Target, an acyl carrier protein from Streptomyces: MDNTYERLVDILTDKFEIPAAHIDPQATLGELELDSLSAVELFVTLQDHYDVELDDSYASPDTSLETLASLVGTQLAAVRADRQ

Starting antibody Fv, with each chain numbered sequentially: VH: QVQLTESGPGLVAPSQSLSITCTVSGFSLTVNEIHWVRQPPGKGLEWLVVIKANNVKDYNSALKSRLSISKDNSKSQVFLKMNSLQTDDTAMYYCARSVSMAYWGQGTTLTVSS VL: DIELTQSPATLSVTPGDSVSLSCRASQSVLLKLHWYQQKSHESPRLLIKYASRLQSGIPSRFSGSGSGTDFTLSINSVETEDFGMYFCQQNQSYPYTFGGGTKLEIK

The predicted pose of the binder on its target:
């Protein structure tokens, strides 16, 4: 299983150019200054990477990166089990 | 391969109820959401309702009092019911999978007529 | 409800022309705007998802742009198979809504 948190960090640093020093598991989307549009783009990027649809309705500015990684990972596990 | 197939009664009298079934294959309803959309002849598309994988449901508020939706995950079926039919409910009824509605059935025609 | 206004209502073109179709939302839908093609007696076919992402199997002459309230579908060098109806759809908030459509027809 891919480390979803590491994938998030890669996207945040590469595509959104967020300094690595600002990124840790407890940082929230709001604290990283990701506006609503950027948050949608993050989910679309994850969907492209994993080739799955993800439900982003549970994410908010208060959502920490570790919580986000858990939400995404749970959805990926369910999709992978369904495909097996 | 992903497949959705709608089935329904075709012709129904006014004031009666519609029951239509979306049968799916190639994916599981425990992971995927299903939407219902209708299209009156020669007109645009109207979103009706969604049933999500976790059984959460959201309805078009204009029609909510007349709509209900349910599913049987083990039978791979989603059921739409609409009460108190009127002639302007005549339309093609589609089920579609996913948030972006990338996969659609062929649709089933409902005619509401005396 | 978020109202989607498509323009023009009808666009008459010759194959080989390039065209742009507009969809404007009554309030921001962020990137949650999708484009569909529908030919007579067929189900809608997803072309573009999330404003600009080309759906698998769709020819690259189709492209999309925009965010927020103002979106464009572009077709570079229209082919005869492209004639039909085009709808935008938003899934930012319930109820999900569709635009009234643009008819692309042969001149």
């Amino acid at each position: 299983m891919d480390n979803t948190y590491e994938r998030l960090v890669d996207i945040l640093t590469d595509k959104f150019e967020i300094p690595a020093a600002h990124i840790d598991p407890q940082a929230t989307l709001g604290e990283l200054e990701l506006d609503s549009l950027s948050a949608v783009e993050l989910f679309v990027t994850l969907q492209d990477h994993y080739d799955v649809e993800l439900d982003d309705s549970y994410a908010s500015p208060d959502t920490s990166l570790e919580t986000l990684a858990s939400l995404v990972g749970t959805q990926l596990a369910a999709v992978r089990a369904d495909r097996q | 391969q992903v497949q959705l197939t709608e089935s329904g009664p075709g012709l129904v009298a006014p004031s009666q109820s519609l029951s239509i079934t979306c049968t799916v294959s190639g994916f599981s309803l425990t992971v995927n959401e299903i939407h219902w959309v209708r299209q009156p002849p020669g007109k645009g598309l109207e979103w009706l309702v969604v049933i999500k994988a976790n059984n959460v449901k959201d309805y078009n508020s204009a029609l909510k009092s007349r709509l209900s939706i349910s599913k049987d995950n083990s039978k791979s079926q989603v059921f739409l019911k609409m009460n108190s039919l009127q002639t302007d409910d005549t339309a093609m009824y589609y089920c579609a999978r996913s948030v972006s509605m990338a996969y659609w059935g062929q649709g089933t025609t409902l005619t509401v007529s005396s | 409800d978020i109202e989607l206004t498509q323009s023009p209502a009808t666009l008459s073109v010759t194959p080989g022309d390039s065209v742009s179709l507009s969809c404007r939302a009554s309030q921001s839908v962020l990137l949650k705007l999708h484009w569909y093609q529908q030919k007579s007696h067929e189900s809608p076919r997803l072309l573009i998802k999330y404003a600009s992402r080309l759906q698998s199997g769709i020819p690259s002459r189709f492209s999309g742009s925009g965010s927020g309230t103002d979106f464009t579908l572009s077709i570079n060098s229209v082919e005869t198979e492209d004639f039909g109806m085009y709808f935008c759809q938003q899934n930012q908030s319930y109820p999900y809504t569709f635009g009234g459509g643009t008819k692309l027809e042969i001149k």

The site spanned helices and a loop of the target. The light chain lay against helical residues including Leu37, Val40, Val44 and Asp48. The heavy chain met the acidic loop from Glu53 to Tyr58, and a helix bearing Ala78, Val79 and Asp82. All structures and binding outcomes described here were computed, not measured. Each trial altered the best design so far, the incumbent, and was judged against it.

## Trial 1: Heavy 99

Changing heavy valine 99 to isoleucine, in CDR-H3, was predicted to improve binding. The backbone hydrogen bond to target Glu53 remained, and the larger side chain added packing against Glu53 and Asp55. Even acidic residues offer carbon surfaces, which isoleucine may have covered better. The change was kept.

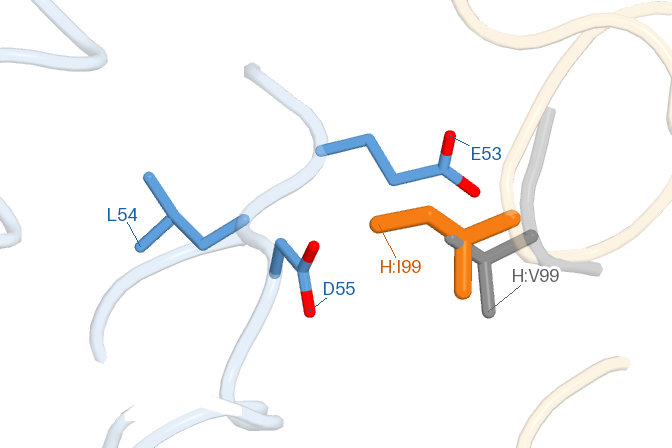
Heavy valine 99 (gray) to isoleucine (orange), with target Glu53, Leu54 and Asp55 (blue). Here and below, any dashes link polar atoms that lie close in one sampled model; only those that persist from model to model count as bonds in the text.

## Trial 2: Heavy 28 and 52, light 50

Heavy serine 28 to lysine, heavy lysine 52 to aspartate and light tyrosine 50 to glutamine together made a far poorer predicted binder, with no reliable placement on the target. Heavy Lys52, in CDR-H2, had formed a salt bridge with target Asp55 and a hydrogen bond to Ser57. Reversing its charge plausibly introduced repulsion, although the other changes may have contributed.

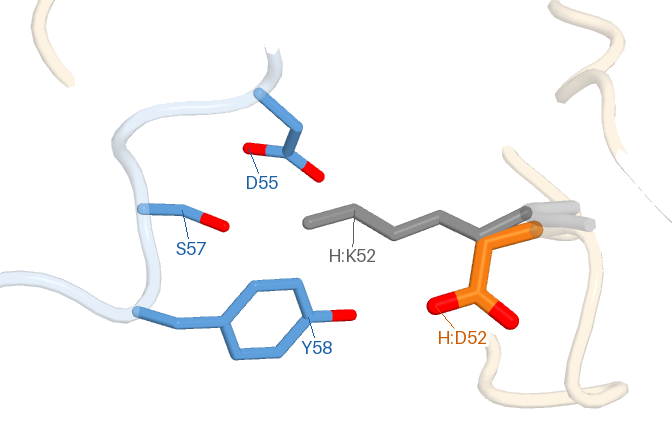
Heavy lysine 52 to aspartate, overlaid on the incumbent's pose, with target Asp55, Ser57 and Tyr58.

## Trial 3: Heavy 52

With heavy lysine 52 changed to arginine, predicted affinity was lower. Arginine only grazed target Asp55, forming neither the salt bridge nor the bond to Ser57. Positive charge alone was apparently insufficient, perhaps because the broad guanidinium group fitted less well than lysine's compact amine.

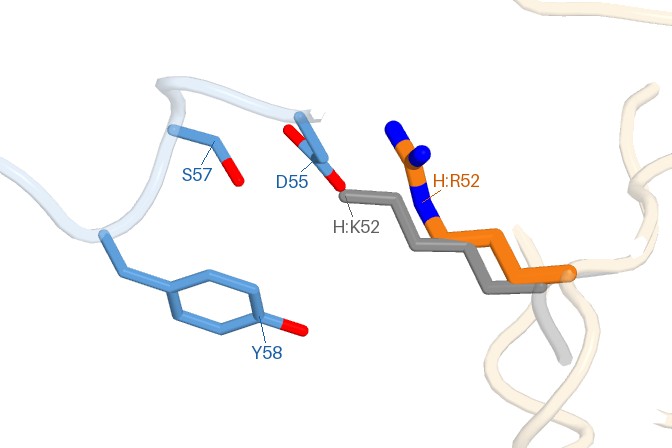
Heavy lysine 52 to arginine, with target Asp55, Ser57 and Tyr58.

## Trial 4: Heavy 32, 52 and 99

A variant combining heavy asparagine 32 to tyrosine, lysine 52 to tyrosine and isoleucine 99 to phenylalanine underperformed badly in silico. Its binding arrangement was too uncertain to interpret. Tyrosine could not replace the salt bridge to target Asp55, and phenylalanine may have crowded the target loop, but neither effect was isolated.

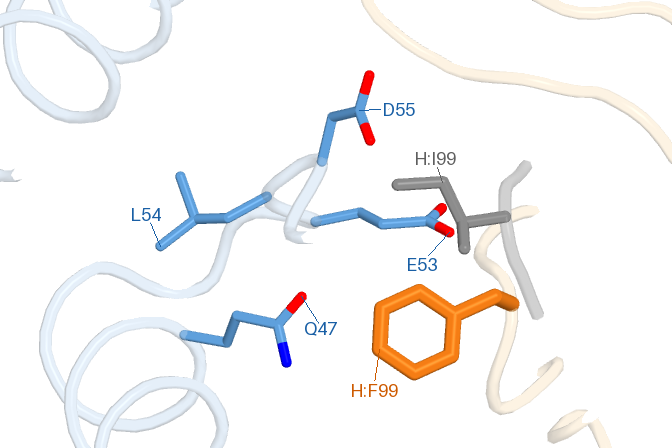
Heavy isoleucine 99 to phenylalanine, with target Gln47, Glu53, Leu54 and Asp55.

## Trial 5: Heavy 100

Heavy serine 100 to alanine left predicted binding about the same. The hydroxyl's hydrogen bond to target Glu53 disappeared while the backbone bond persisted, suggesting that the hydroxyl added little. The incumbent kept its serine.

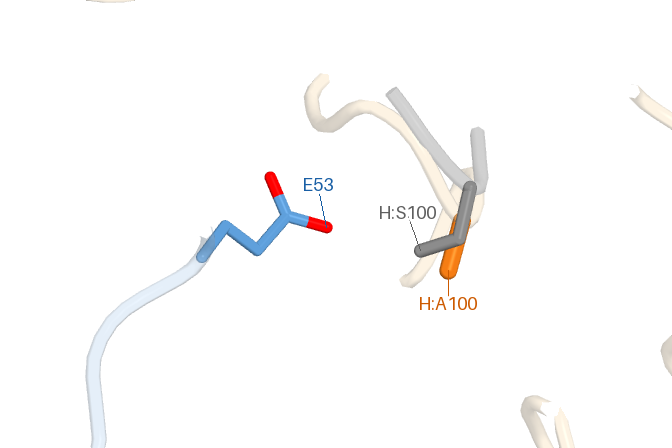
Heavy serine 100 to alanine, with target Glu53.

## Trial 6: Heavy 27

Predicted affinity was essentially unchanged by heavy phenylalanine 27 to isoleucine, in CDR-H1. Both hydrophobic residues merely brushed target Asp82, so the ring seemed to offer no special advantage. The change was not adopted.

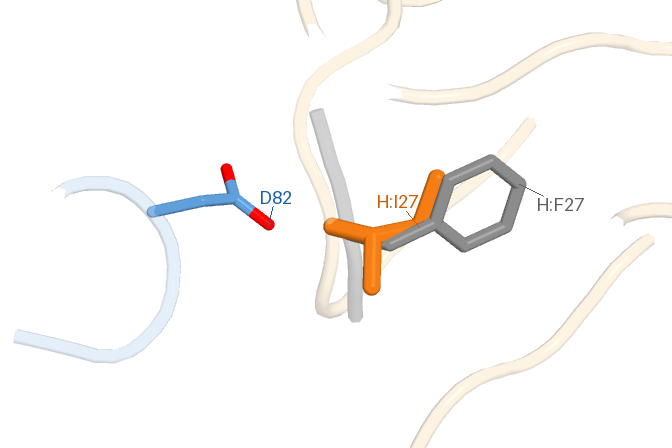
Heavy phenylalanine 27 to isoleucine, with target Asp82.

## Trial 7: Heavy 102

The variant with heavy alanine 102 changed to glycine roughly matched the incumbent in silico. Neither residue made consistent contact with the target from this part of CDR-H3, and alanine stayed.

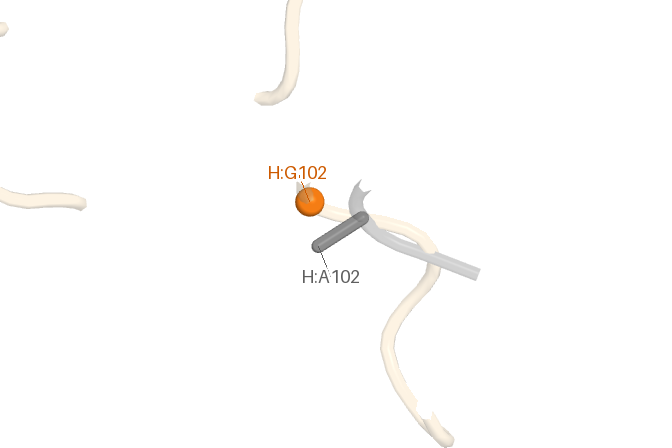
Heavy alanine 102 to glycine, with no target residue near enough to show.

## Trial 8: Heavy 33

Changing heavy glutamate 33 to serine, in CDR-H1, was predicted to impair binding severely. Glutamate had sat near the like charge of target Asp55, whereas serine made no lasting contact. Despite that apparent relief, heavy Ile99 lost its packing on target Glu53, and heavy Ser100 lost its backbone bond to the same residue. Glu33 may therefore have helped hold the binding loops in position.

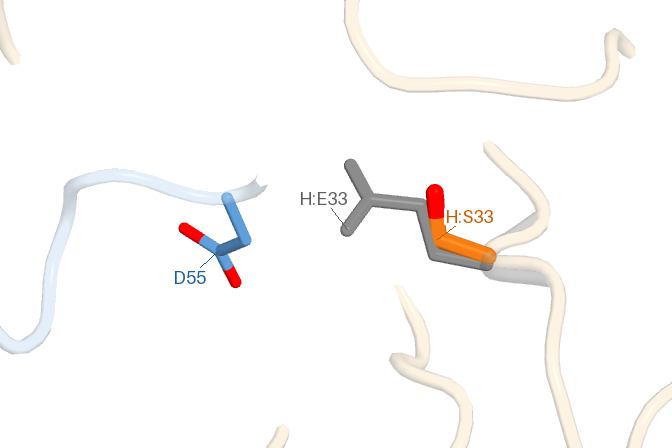
Heavy glutamate 33 to serine, with target Asp55.

## Trial 9: Heavy 27, 28 and 52

Heavy phenylalanine 27 to glutamine, serine 28 to arginine and lysine 52 to threonine gave a poorer predicted binder. Gln27 packed against target Asp82, and Arg28 added packing and a salt bridge there while preserving the backbone hydrogen bond. Thr52, however, lost touch with target Asp55 and Ser57, and heavy Glu33 no longer lay near Asp55. The loss of Lys52 probably outweighed any gain at Asp82.

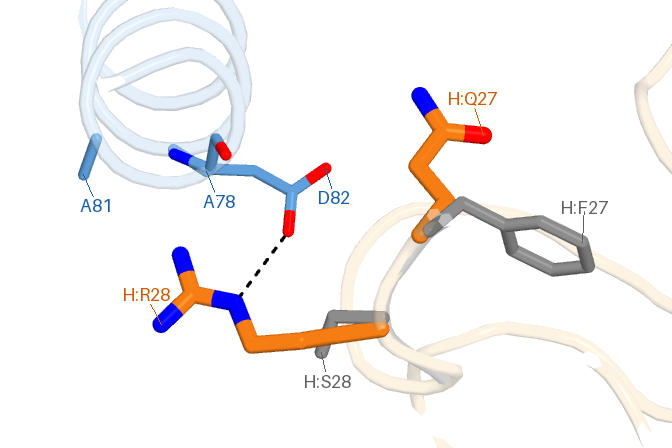
Heavy serine 28 to arginine and phenylalanine 27 to glutamine, with target Ala78, Ala81 and Asp82.

## Trial 10: Heavy 98, light 30 and 50

Predicted affinity was much lower with heavy serine 98 to leucine, light leucine 30 to tyrosine and light tyrosine 50 to alanine. No dependable model of the complex emerged. Light Leu30 (CDR-L1) had rested on target Ser36, Leu37 and Val40, and light Tyr50 (CDR-L2) on Val44. Enlarging one and truncating the other may have spoiled the fit to this largely nonpolar surface.

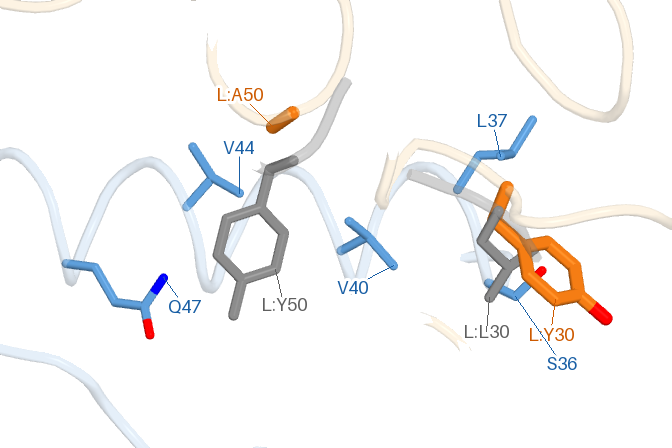
Light leucine 30 to tyrosine and tyrosine 50 to alanine, with target Ser36, Leu37, Val40, Val44 and Gln47.

## Trial 11: Heavy 98

Alone, heavy serine 98 to leucine underperformed in silico. Both residues made only marginal contact with target Glu53, but neighboring heavy Ile99 lost its backbone bond to Glu53 and its packing on Glu53 and Asp55. The bulky, nonpolar leucine seemed to disturb how CDR-H3 met the target.

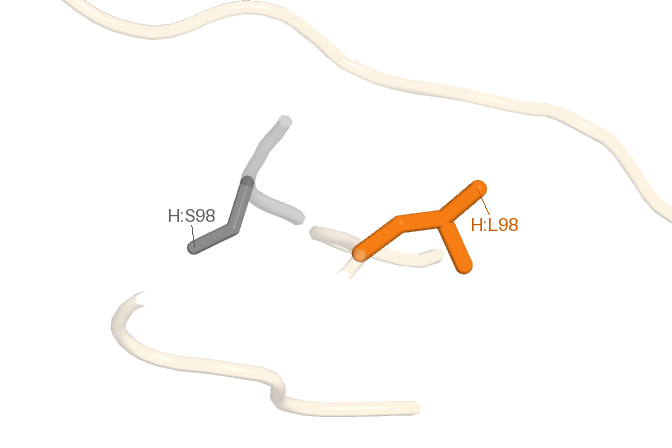
Heavy serine 98 to leucine, with the incumbent overlaid on the new pose and no target residue near enough to show.

## Trial 12: Heavy 32

Heavy asparagine 32 to tyrosine, in CDR-H1, produced a better predicted binder. Asparagine had skimmed target Asp82, while tyrosine also reached Val79 and Arg83. The ring may have covered more of the helix, although such faint contacts explained little. This change had been part of trial 4, where its companions presumably masked the benefit. It entered the incumbent.

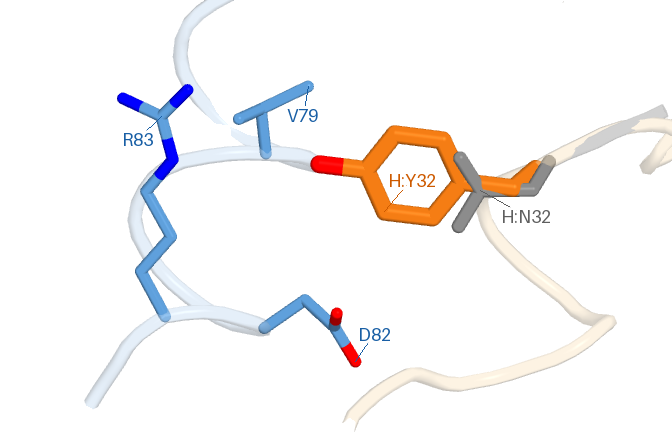
Heavy asparagine 32 to tyrosine, with target Val79, Asp82 and Arg83.

## Trial 13: Heavy 58 and 98, light 92

Together, heavy aspartate 58 to glycine, heavy serine 98 to asparagine and light glutamine 92 to arginine outperformed the incumbent in silico. Asn98 packed against target Glu53, which serine had only grazed, and heavy Lys52 recovered the hydrogen bond to target Ser57 seen in earlier models. Heavy 58 (CDR-H2) and light 92 (CDR-L3) made no persistent target contact before or after, but their shift toward positive charge may have suited the acidic target. No single change could be credited, and all three were carried forward.

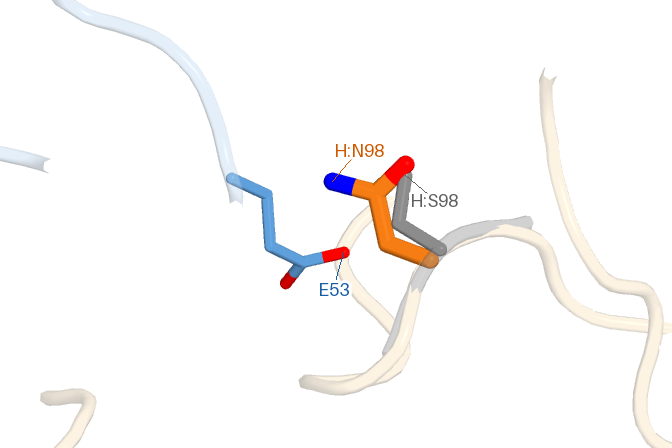
Heavy serine 98 to asparagine, with target Glu53.

## Trial 14: Heavy 27

Heavy phenylalanine 27 to glutamate was predicted to impair binding. It replaced a glancing contact with a negative charge near target Asp82. Since uncharged isoleucine had been tolerated, repulsion or the loss of hydrophobic character was a likely cause.

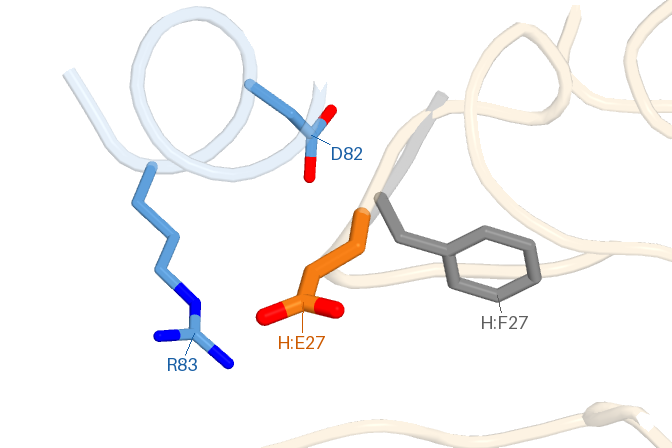
Heavy phenylalanine 27 to glutamate, with target Asp82 and Arg83.

## Trial 15: Heavy 31, 98 and 99

Changing heavy valine 31 to alanine, asparagine 98 to serine and isoleucine 99 to valine yielded a far poorer predicted binder. Ser98 had only a weak hold on target Glu53. Yet Ala31 still packed on target Ala78, Val79 and Asp82, and Val99 retained isoleucine's contacts with Glu53 and Asp55. The contacts hardly accounted for so large a drop, though smaller side chains may have filled the interface less snugly.

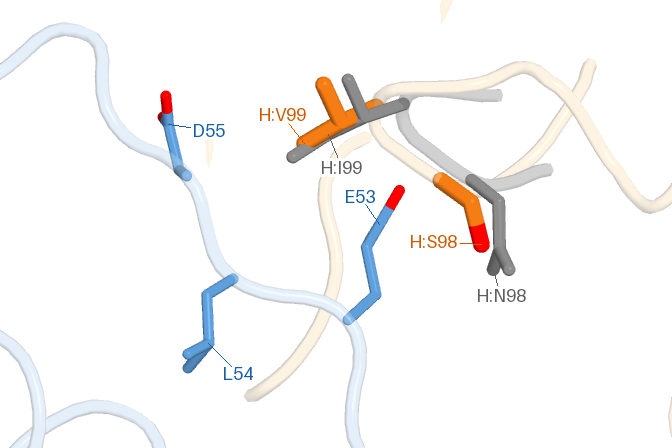
Heavy isoleucine 99 to valine and asparagine 98 to serine, with target Glu53, Leu54 and Asp55.

## Trial 16: Heavy 54 and 100, light 50

With heavy asparagine 54 to aspartate, heavy serine 100 to methionine and light tyrosine 50 to arginine, predicted affinity was much lower. Asp54 preserved a hydrogen bond to target Tyr58, but Met100 traded both backbone and side-chain bonds to target Glu53 for packing. Arg50 still lay against target Val44, while light Lys32 and Arg53 lost their packing on target Val40 and Val44, respectively. Arg53 also no longer sat near target Lys15. Both chains seemed less well seated, and the cause could not be assigned to one change.

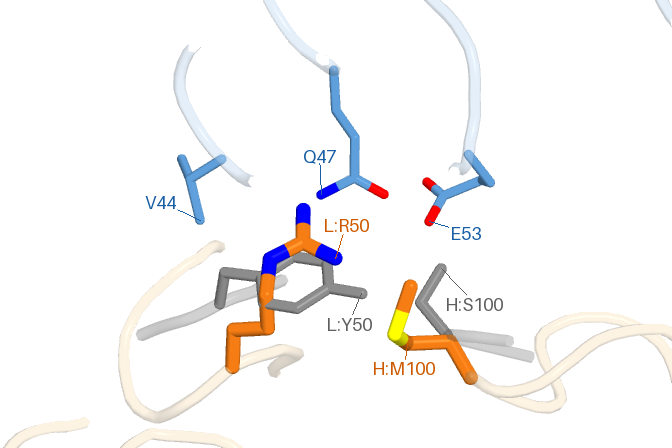
Light tyrosine 50 to arginine and heavy serine 100 to methionine, with target Val44, Gln47 and Glu53.

## The final design

The best design came from trial 13 and carried heavy Tyr32, Gly58, Asn98 and Ile99, with light Arg92. It was a far better predicted binder than the starting antibody, and its interface was modelled with confidence.

Final sequence: VH: QVQLTESGPGLVAPSQSLSITCTVSGFSLTVYEIHWVRQPPGKGLEWLVVIKANNVKGYNSALKSRLSISKDNSKSQVFLKMNSLQTDDTAMYYCARNISMAYWGQGTTLTVSS VL: DIELTQSPATLSVTPGDSVSLSCRASQSVLLKLHWYQQKSHESPRLLIKYASRLQSGIPSRFSGSGSGTDFTLSINSVETEDFGMYFCQQNRSYPYTFGGGTKLEIK

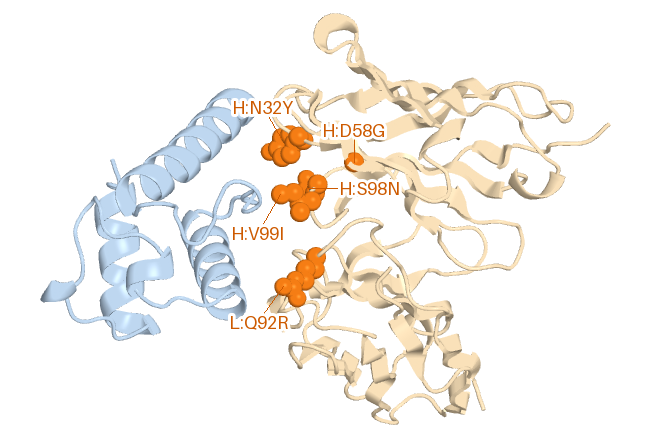
The final complex, with the target pale blue, the antibody pale orange and side chains that differ from the start as orange spheres.

At the target's acidic loop, the predictions favored heavy Lys52 opposite Asp55 and Ser57, and backbone hydrogen bonds from heavy 99 and 100 to Glu53. Isoleucine was preferred at heavy 99, a small residue sufficed at 100, and polar asparagine at 98 belonged to the best combination. At the helix bearing target Asp82, they favored heavy Tyr32 and a hydrophobic residue at heavy 27, with Val31 retained for packing.

On the light chain, the best models kept Leu30, Leu31 and Tyr50 against the nonpolar patch of target Leu37, Val40 and Val44, with Lys32 and Arg53 pairing with target Asp56 and Asp48. None of these was tested alone.

The predictions argued against replacing heavy Lys52, even with arginine, and against leucine at heavy 98 or an acid at heavy 27. They also argued against trading heavy Glu33 for serine, however unfavorable its charge looked beside target Asp55.